# Fitting a nanobody to the strand edge of a T9SS C-terminal domain

The surface this nanobody covers is a stretch of beta strand, a neighbouring strand and the loops beside them, with small and hydrophobic side chains flanked by charged ones. It belongs to a T9SS C-terminal target domain-containing protein from Rhodohalobacter sp. SW132, and the sequence used may be just one domain of that protein.

Target sequence: MIYDSNRVYIEIGEVATTIAGDEADQLPNEIGLYQNYPNPFNPSTTIRFALPERSNVRLEVYSMLGQRVAVLADENKQAGFHQVEFNASGLASGTYIYRMTAGEEVISRKLTLIK

Starting nanobody (a VHH of 126 residues): QVQLVESGGGSVQAGGSLRLSCAASGNISRIRTVGWFRQAPGKEREGVAALMTASGITYYADSVKGRFTVSLDNAKNTVYLQMNSLKPEDTALYYCAASTLYLGYAFRKDDLYDYWGQGTQVTVSA

Predicted starting complex, target first:
Amino acid sequence: MIYDSNRVYIEIGEVATTIAGDEADQLPNEIGLYQNYPNPFNPSTTIRFALPERSNVRLEVYSMLGQRVAVLADENKQAGFHQVEFNASGLASGTYIYRMTAGEEVISRKLTLIK
Amino acid sequence: QVQLVESGGGSVQAGGSLRLSCAASGNISRIRTVGWFRQAPGKEREGVAALMTASGITYYADSVKGRFTVSLDNAKNTVYLQMNSLKPEDTALYYCAASTLYLGYAFRKDDLYDYWGQGTQVTVSA
Repeated sequence: MIYDSNRVYIEIGEVATTIAGDEADQLPNEIGLYQNYPNPFNPSTTIRFALPERSNVRLEVYSMLGQRVAVLADENKQAGFHQVEFNASGLASGTYIYRMTAGEEVISRKLTLIK
Repeated sequence: QVQLVESGGGSVQAGGSLRLSCAASGNISRIRTVGWFRQAPGKEREGVAALMTASGITYYADSVKGRFTVSLDNAKNTVYLQMNSLKPEDTALYYCAASTLYLGYAFRKDDLYDYWGQGTQVTVSA
């Protein structure tokens, strides 16, 4: 098996529902989009979110001028806690908006890239 | 205004290897993702692998993990798909595609890609 840090990040995100303490033993009660960590970041950050039920999830990143710069997820995801990695190499330092659409719910937050 | 040209397709027996190339030209400075797609006769086009151009991070469909490797040669503006341990089910028309978006996990969504090559045929015989 060739070690691939992207593959590991994806699999960790997909397997984030594996049991680990109190958080792993309970499904989320409500939809959540959490603050990215680290923030500010350079050049990588982790975005975590919670789904109380299976949902079609789209996670997008926009510049403050409204230009879409990334789509980090766009698929059906089961209930549970999830995470994705965002590597912003190639983007300018500044504030961006990340937005999750899950079913009819839309939640946005800001992230700050400092290079 | 980006042009993508694939090459390296051909016929090979099962267990063999091929390397596909995707040469990019034009205004490529804003390209953030290069993806490889394939379409077998009678099937929908499916995403196979992708590379994030700024970081070099790669993503793979489960069906090809461990057998296919994507790489980038910045000096030649060329992305490669190394295909090893080929199987008859890998037979398809292979496309290179490019997006101005960082796609990551969403790399399989073909409607997120703005530029497409013409395709190169890969045929794997039993």

All structures here come from a model, and the effects on binding are predicted from those structures rather than measured. Residues are numbered sequentially along each chain, not by an antibody scheme.

The binder's CDR3 does most of the touching, lying along the target from R68 to D74, with backbone hydrogen bonds from binder Y102 to target V69 and V71. In CDR2, A54 and I57 rest against target S89 and N87, respectively. Each variant makes one swap in the working design, meaning the best design so far, and is compared with it.

## CDR3 along the target strand

The first swap, Y105Q, replaces a CDR3 tyrosine that leans on target E14. Predicted binding is improved, and this becomes the working design. The glutamine lies against target V84 instead. A slimmer, flexible, neutral side chain may be easier to accommodate here than an aromatic ring, although trading one contact for another does not by itself explain the gain.

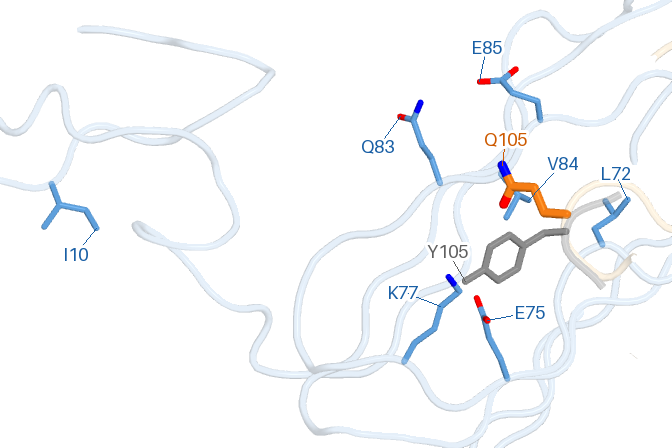
The Y105Q site near target L72, K77 and V84, with the old side chain in gray, the new one in orange and target residues in blue. Each close-up shows one of several predicted models, with close polar atoms joined by dashes; the text goes by what most predictions agree on, which may be fewer bonds.

Binder L103 only grazes target V71 and L72, and L103Y puts a tyrosine there. The variant comes out far behind in the prediction. The ring makes no more contact than the leucine did, while binder Q105 loses its hold on target V84. Binder D111 also ceases to sit near the like charge of target D74, evidently without rescuing anything. Perhaps the extra bulk disturbs the shape of the loop.

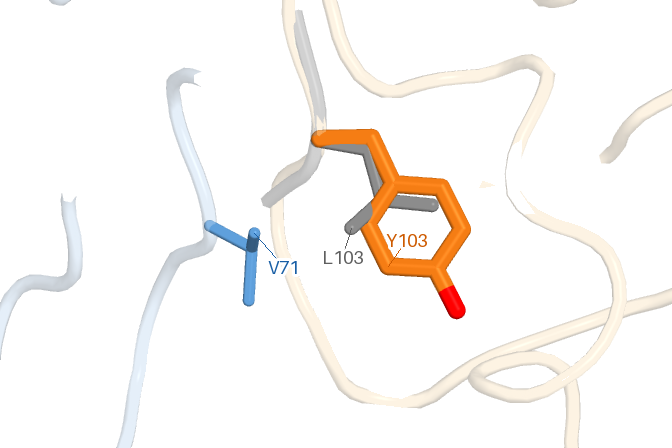
Close-up of L103Y with target V71.

L101E puts an acid in place of a binder leucine that rests on target R68 and V69. Predicted binding is sharply reduced. The glutamate forms a salt bridge with R68 but gives up V69. Elsewhere, binder L103 reaches target V71, binder R108 pairs with target E75, and the D111 proximity to target D74 goes away. All that sounds attractive, but the likely problem is that a carboxylate is costly to strip of water and makes a poor cover for a hydrophobic patch.

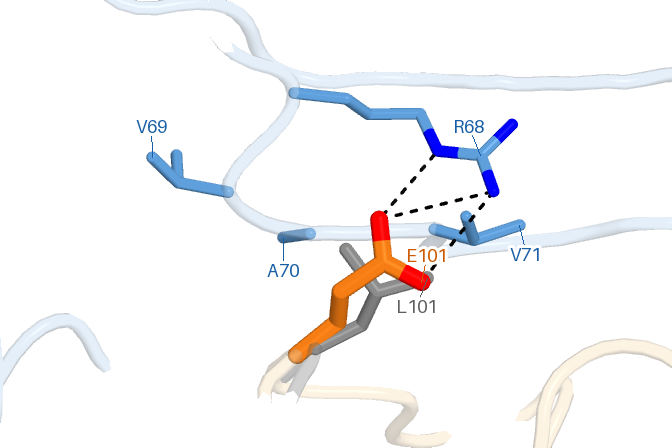
L101E beside target R68, V69, A70 and V71.

Further along CDR3, K109 lies against target D74, and K109R keeps the positive charge while changing its shape. This one falls behind in the prediction. The arginine retains the contact and adds a salt bridge to D74 and a hydrogen bond to its backbone, and binder D111 is no longer close to that acid. These contacts do not explain the loss, though the site may be intolerant of a broader end group than lysine's.

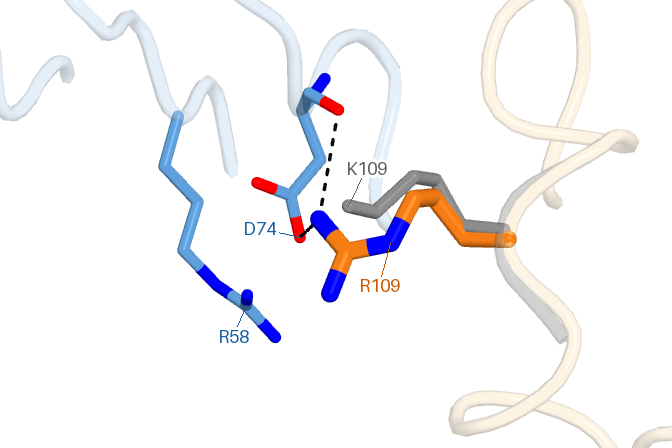
K109R shown with target R58 and D74.

L101V shortens the binder leucine that covers target R68 and V69. Predicted binding is essentially unchanged, and the working design keeps its leucine. Valine touches V69 and A70 and lets go of R68. It appears that a smaller hydrophobic side chain can do the job, and that contact with the arginine is dispensable.

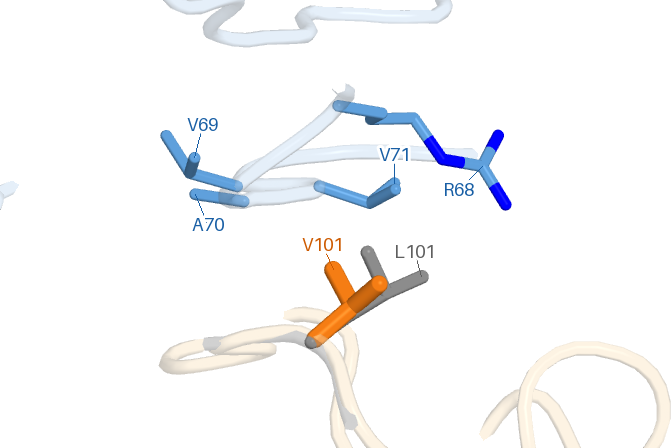
L101V against the target segment from R68 to V71.

## CDR1 and CDR2 at the rim

In CDR1, R30 has no consistent contact with the target, and R30Q removes its charge. The prediction puts this variant about level with the working design, so the swap is not kept. The glutamine finds no lasting partner either, as one might expect of a position that contributes little to the interface.

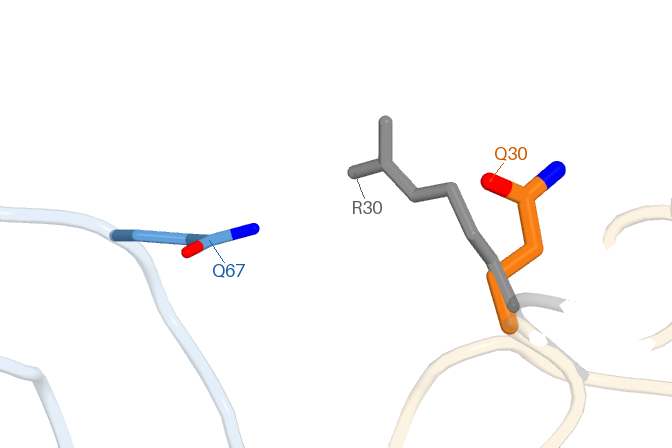
The R30Q site with target Q67.

S55Q lengthens a CDR2 serine that just brushes target N87 and S89. Predicted binding is reduced. The glutamine settles against both residues and hydrogen bonds to their backbone, and binder R108 gains a salt bridge to target E75. Again, the added contacts do not account for the result. One possibility is that pinning down a long polar side chain, and displacing water to do it, costs more than the bonds return.

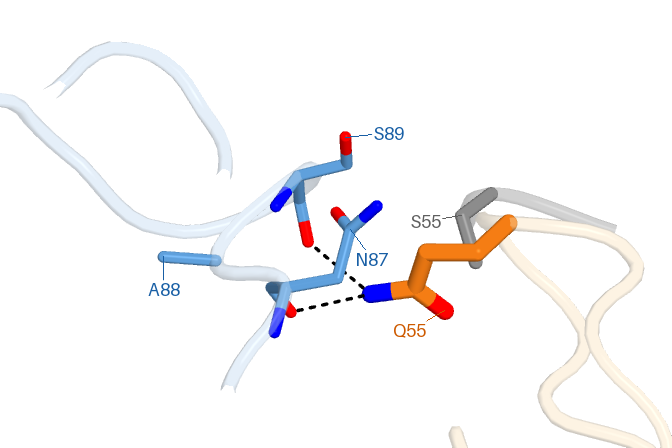
S55Q next to target N87, A88 and S89.

## Around target V71 and the adjoining strand

Binder L112 sits on target V71, and L112M exchanges it for an unbranched side chain of similar size. The methionine comes out behind in the prediction. It touches the same valine, so the difference is probably one of fit, with the compact, branched leucine filling this spot better than a more flexible chain.

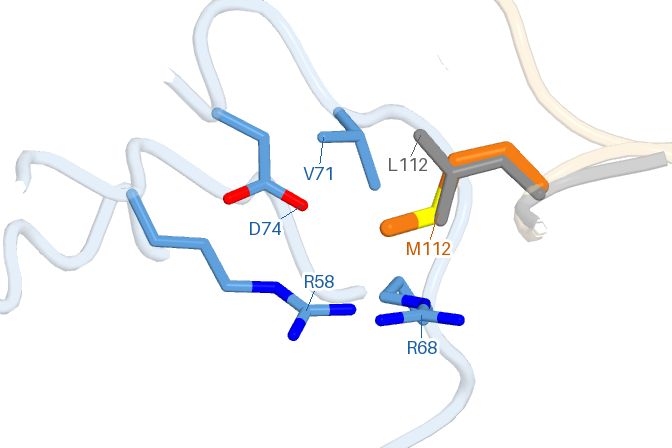
L112M among target R58, R68, V71 and D74.

L101N offers a neutral polar group where the binder leucine meets target R68 and V69. Here predicted binding is reduced. Asparagine keeps both contacts, adds A70, and hydrogen bonds to R68 and to the A70 backbone. Taken with the glutamate and valine results, this suggests that nonpolar cover matters more at position 101 than polar bonds do.

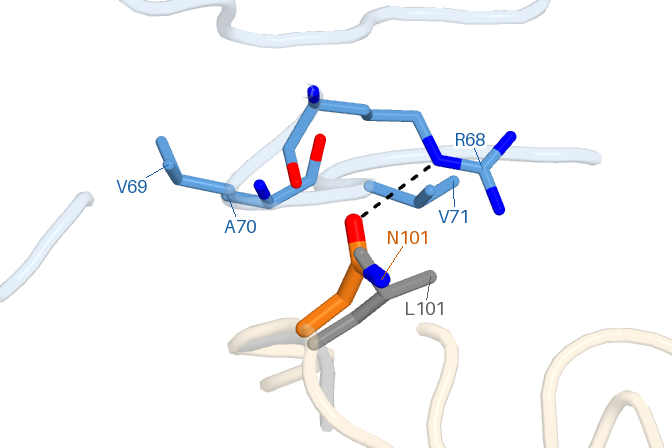
L101N with target R68, V69, A70 and V71.

With Q105R, a long cation replaces the binder glutamine that lies on target V84. The variant trails the working design in the prediction. Arginine leaves V84 and forms a salt bridge with target E75, but this brings it near the positive charge of target K77. Binder D111 is also no longer beside target D74. With an acid and a base so close together, the attraction to one may be offset by repulsion from the other.

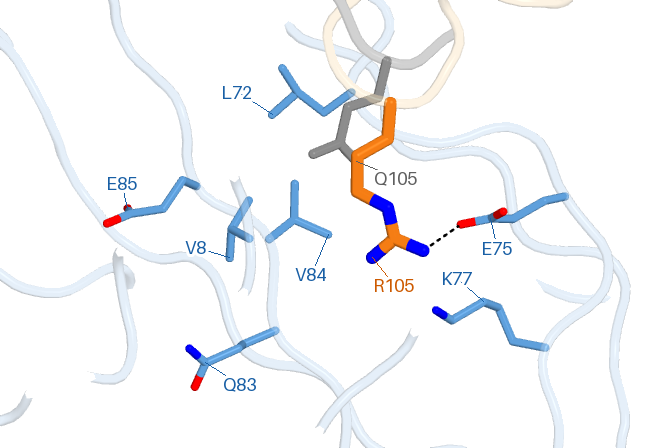
Q105R near target E75, K77 and V84.

## CDR2 behind the contact surface

M52L alters a CDR2 methionine that makes no sustained contact with the target. It comes out ahead in the prediction and joins Y105Q in the working design. The leucine makes no such contact either, and the differences appear in CDR3. Binder L103 now rests on target V71, G104 forms a backbone hydrogen bond with V71, and Q105 forms one with target L72. Binder D111 no longer sits near target D74, but that also happened in several losing variants. The likelier explanation is indirect: leucine may support CDR3 in a shape that pairs with more of the target strand.

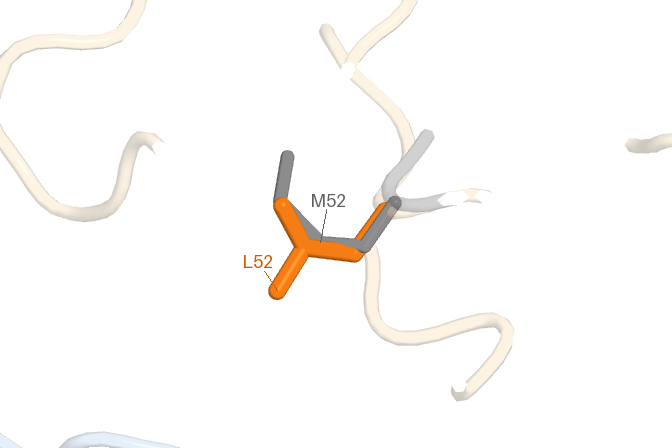
Close-up of M52L, with no target residue near enough to be drawn.

## CDR3 side chains across the strand

L112F places an aromatic ring where the binder leucine meets target V71. Predicted binding is reduced. Phenylalanine keeps V71 and spreads onto target R58 and D74. Pressing a ring against charged residues may bring little benefit, and since methionine also loses ground, the site seems to prefer leucine's particular shape to extra reach.

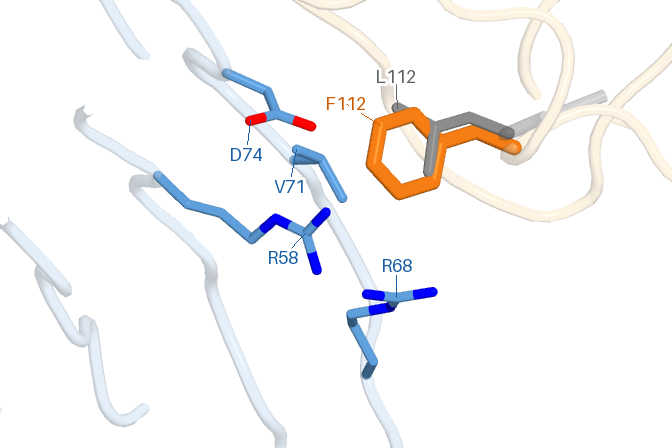
L112F with target R58, R68, V71 and D74.

In the working design, binder Q105 now hydrogen bonds to target K77 as well as pairing with the L72 backbone. Q105Y returns it to the starting tyrosine. The prediction puts this variant far behind. The backbone bond survives and the ring lies on target V84, but the K77 bond is gone. Glutamine has now beaten tyrosine with either residue at binder position 52, which suggests that a slender neutral amide suits this mixed, partly charged spot.

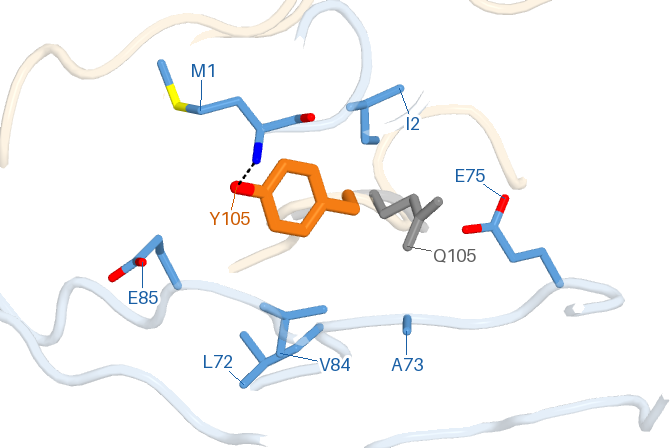
Q105Y near target L72, A73, E75 and V84.

L101I moves the branch point of the binder side chain covering target R68 and V69. Predicted binding is reduced by this modest change. Isoleucine touches the whole stretch from R68 to V71, but neighbouring binder Y102 loses a hydrogen bond to the backbone of target L91. Branching near the backbone cannot be the whole problem, because valine was tolerated. That branch combined with the extra carbon may be enough to nudge the loop.

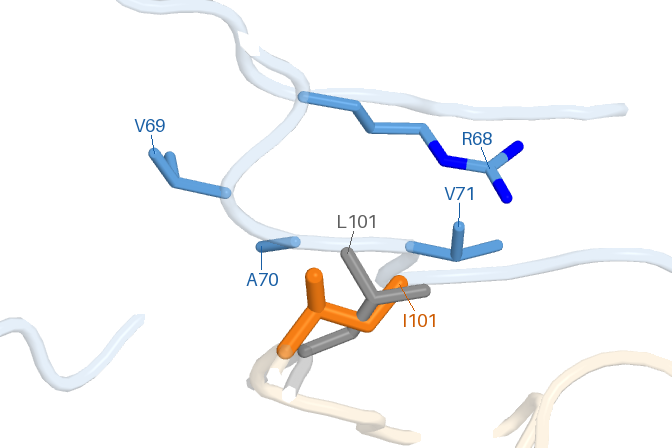
L101I along target R68, V69, A70 and V71.

K109Y trades the binder lysine on target D74 for an uncharged ring. Predicted binding is greatly reduced. The model cannot place this variant with confidence, so there are no reliable new contacts to interpret. Losing a positive charge beside an acid could contribute, but arginine also fell short, so lysine's narrow shape may matter too.

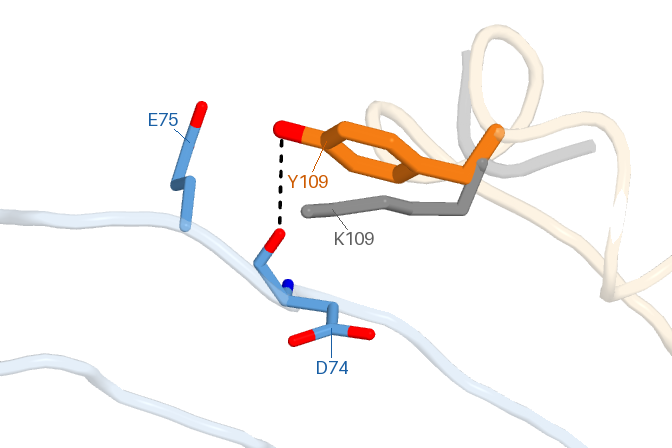
The K109Y site with target D74 and E75.

Binder Y102 pairs with the backbone of target V69 and V71. In the working design it also lies against target A70, S89 and L91 and hydrogen bonds to the backbone of the last two. Y102I replaces it with an aliphatic side chain. Predicted binding is improved, and the swap is kept. Isoleucine preserves the strand pairing and sits among target A70, F86, A88 and L91, while binder R32 gains contact with L91. The tyrosine's bonds to the loop disappear, so a snug hydrophobic fit is probably worth more here. Isoleucine's preference for beta structure may also help.

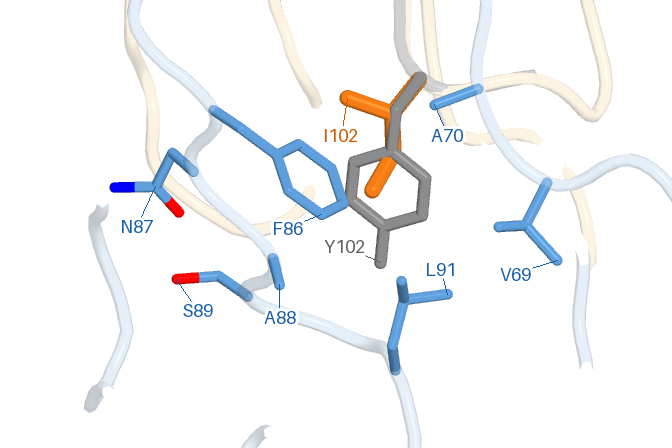
Y102I among target A70, F86, A88 and L91.

## The complete interface

The best design overall carries M52L/Y102I/Y105Q. It comes out far ahead of the starting nanobody in the prediction, and its interface is modelled with confidence.

Final sequence: QVQLVESGGGSVQAGGSLRLSCAASGNISRIRTVGWFRQAPGKEREGVAALLTASGITYYADSVKGRFTVSLDNAKNTVYLQMNSLKPEDTALYYCAASTLILGQAFRKDDLYDYWGQGTQVTVSA

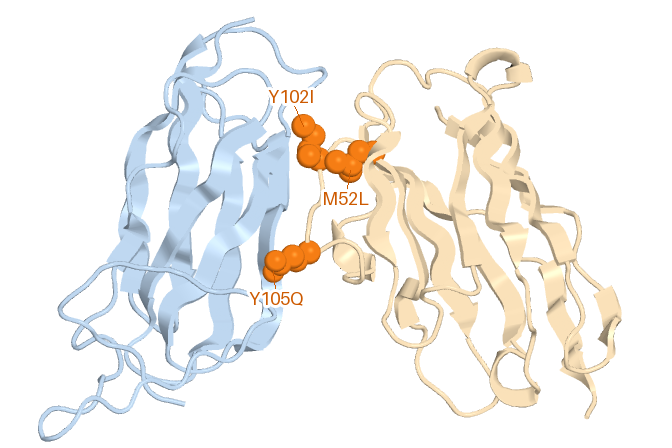
The whole final complex, with the target in pale blue, the binder in pale orange and the side chains that differ from the start as orange spheres.

On this target, the predictions favor a CDR3 that pairs with the strand edge, with the backbone of binder positions 102, 104 and 105 bonding to target V69, V71 and L72. Leucine at binder position 52 seems to support that arrangement from behind. Binder L103, A106 and L112 gather around target V71, while R32, A54 and I57 cover the rim at target L91, S89 and N87.

Among the binder side chains tried, the predictions prefer isoleucine at 102 for the hydrophobic patch around target F86 and L91, leucine or valine at 101, and leucine at 103 and 112. They favor neutral glutamine at 105 beside target K77, lysine at 109 against target D74, and a small serine at 55. They disfavor aromatic rings at 102, 103, 105, 109 and 112, polar groups or isoleucine at 101, methionine at 112, and arginine at 105 or 109. An added salt bridge or side-chain hydrogen bond is a poor guide here, since the variants that gain them repeatedly come out behind in the prediction.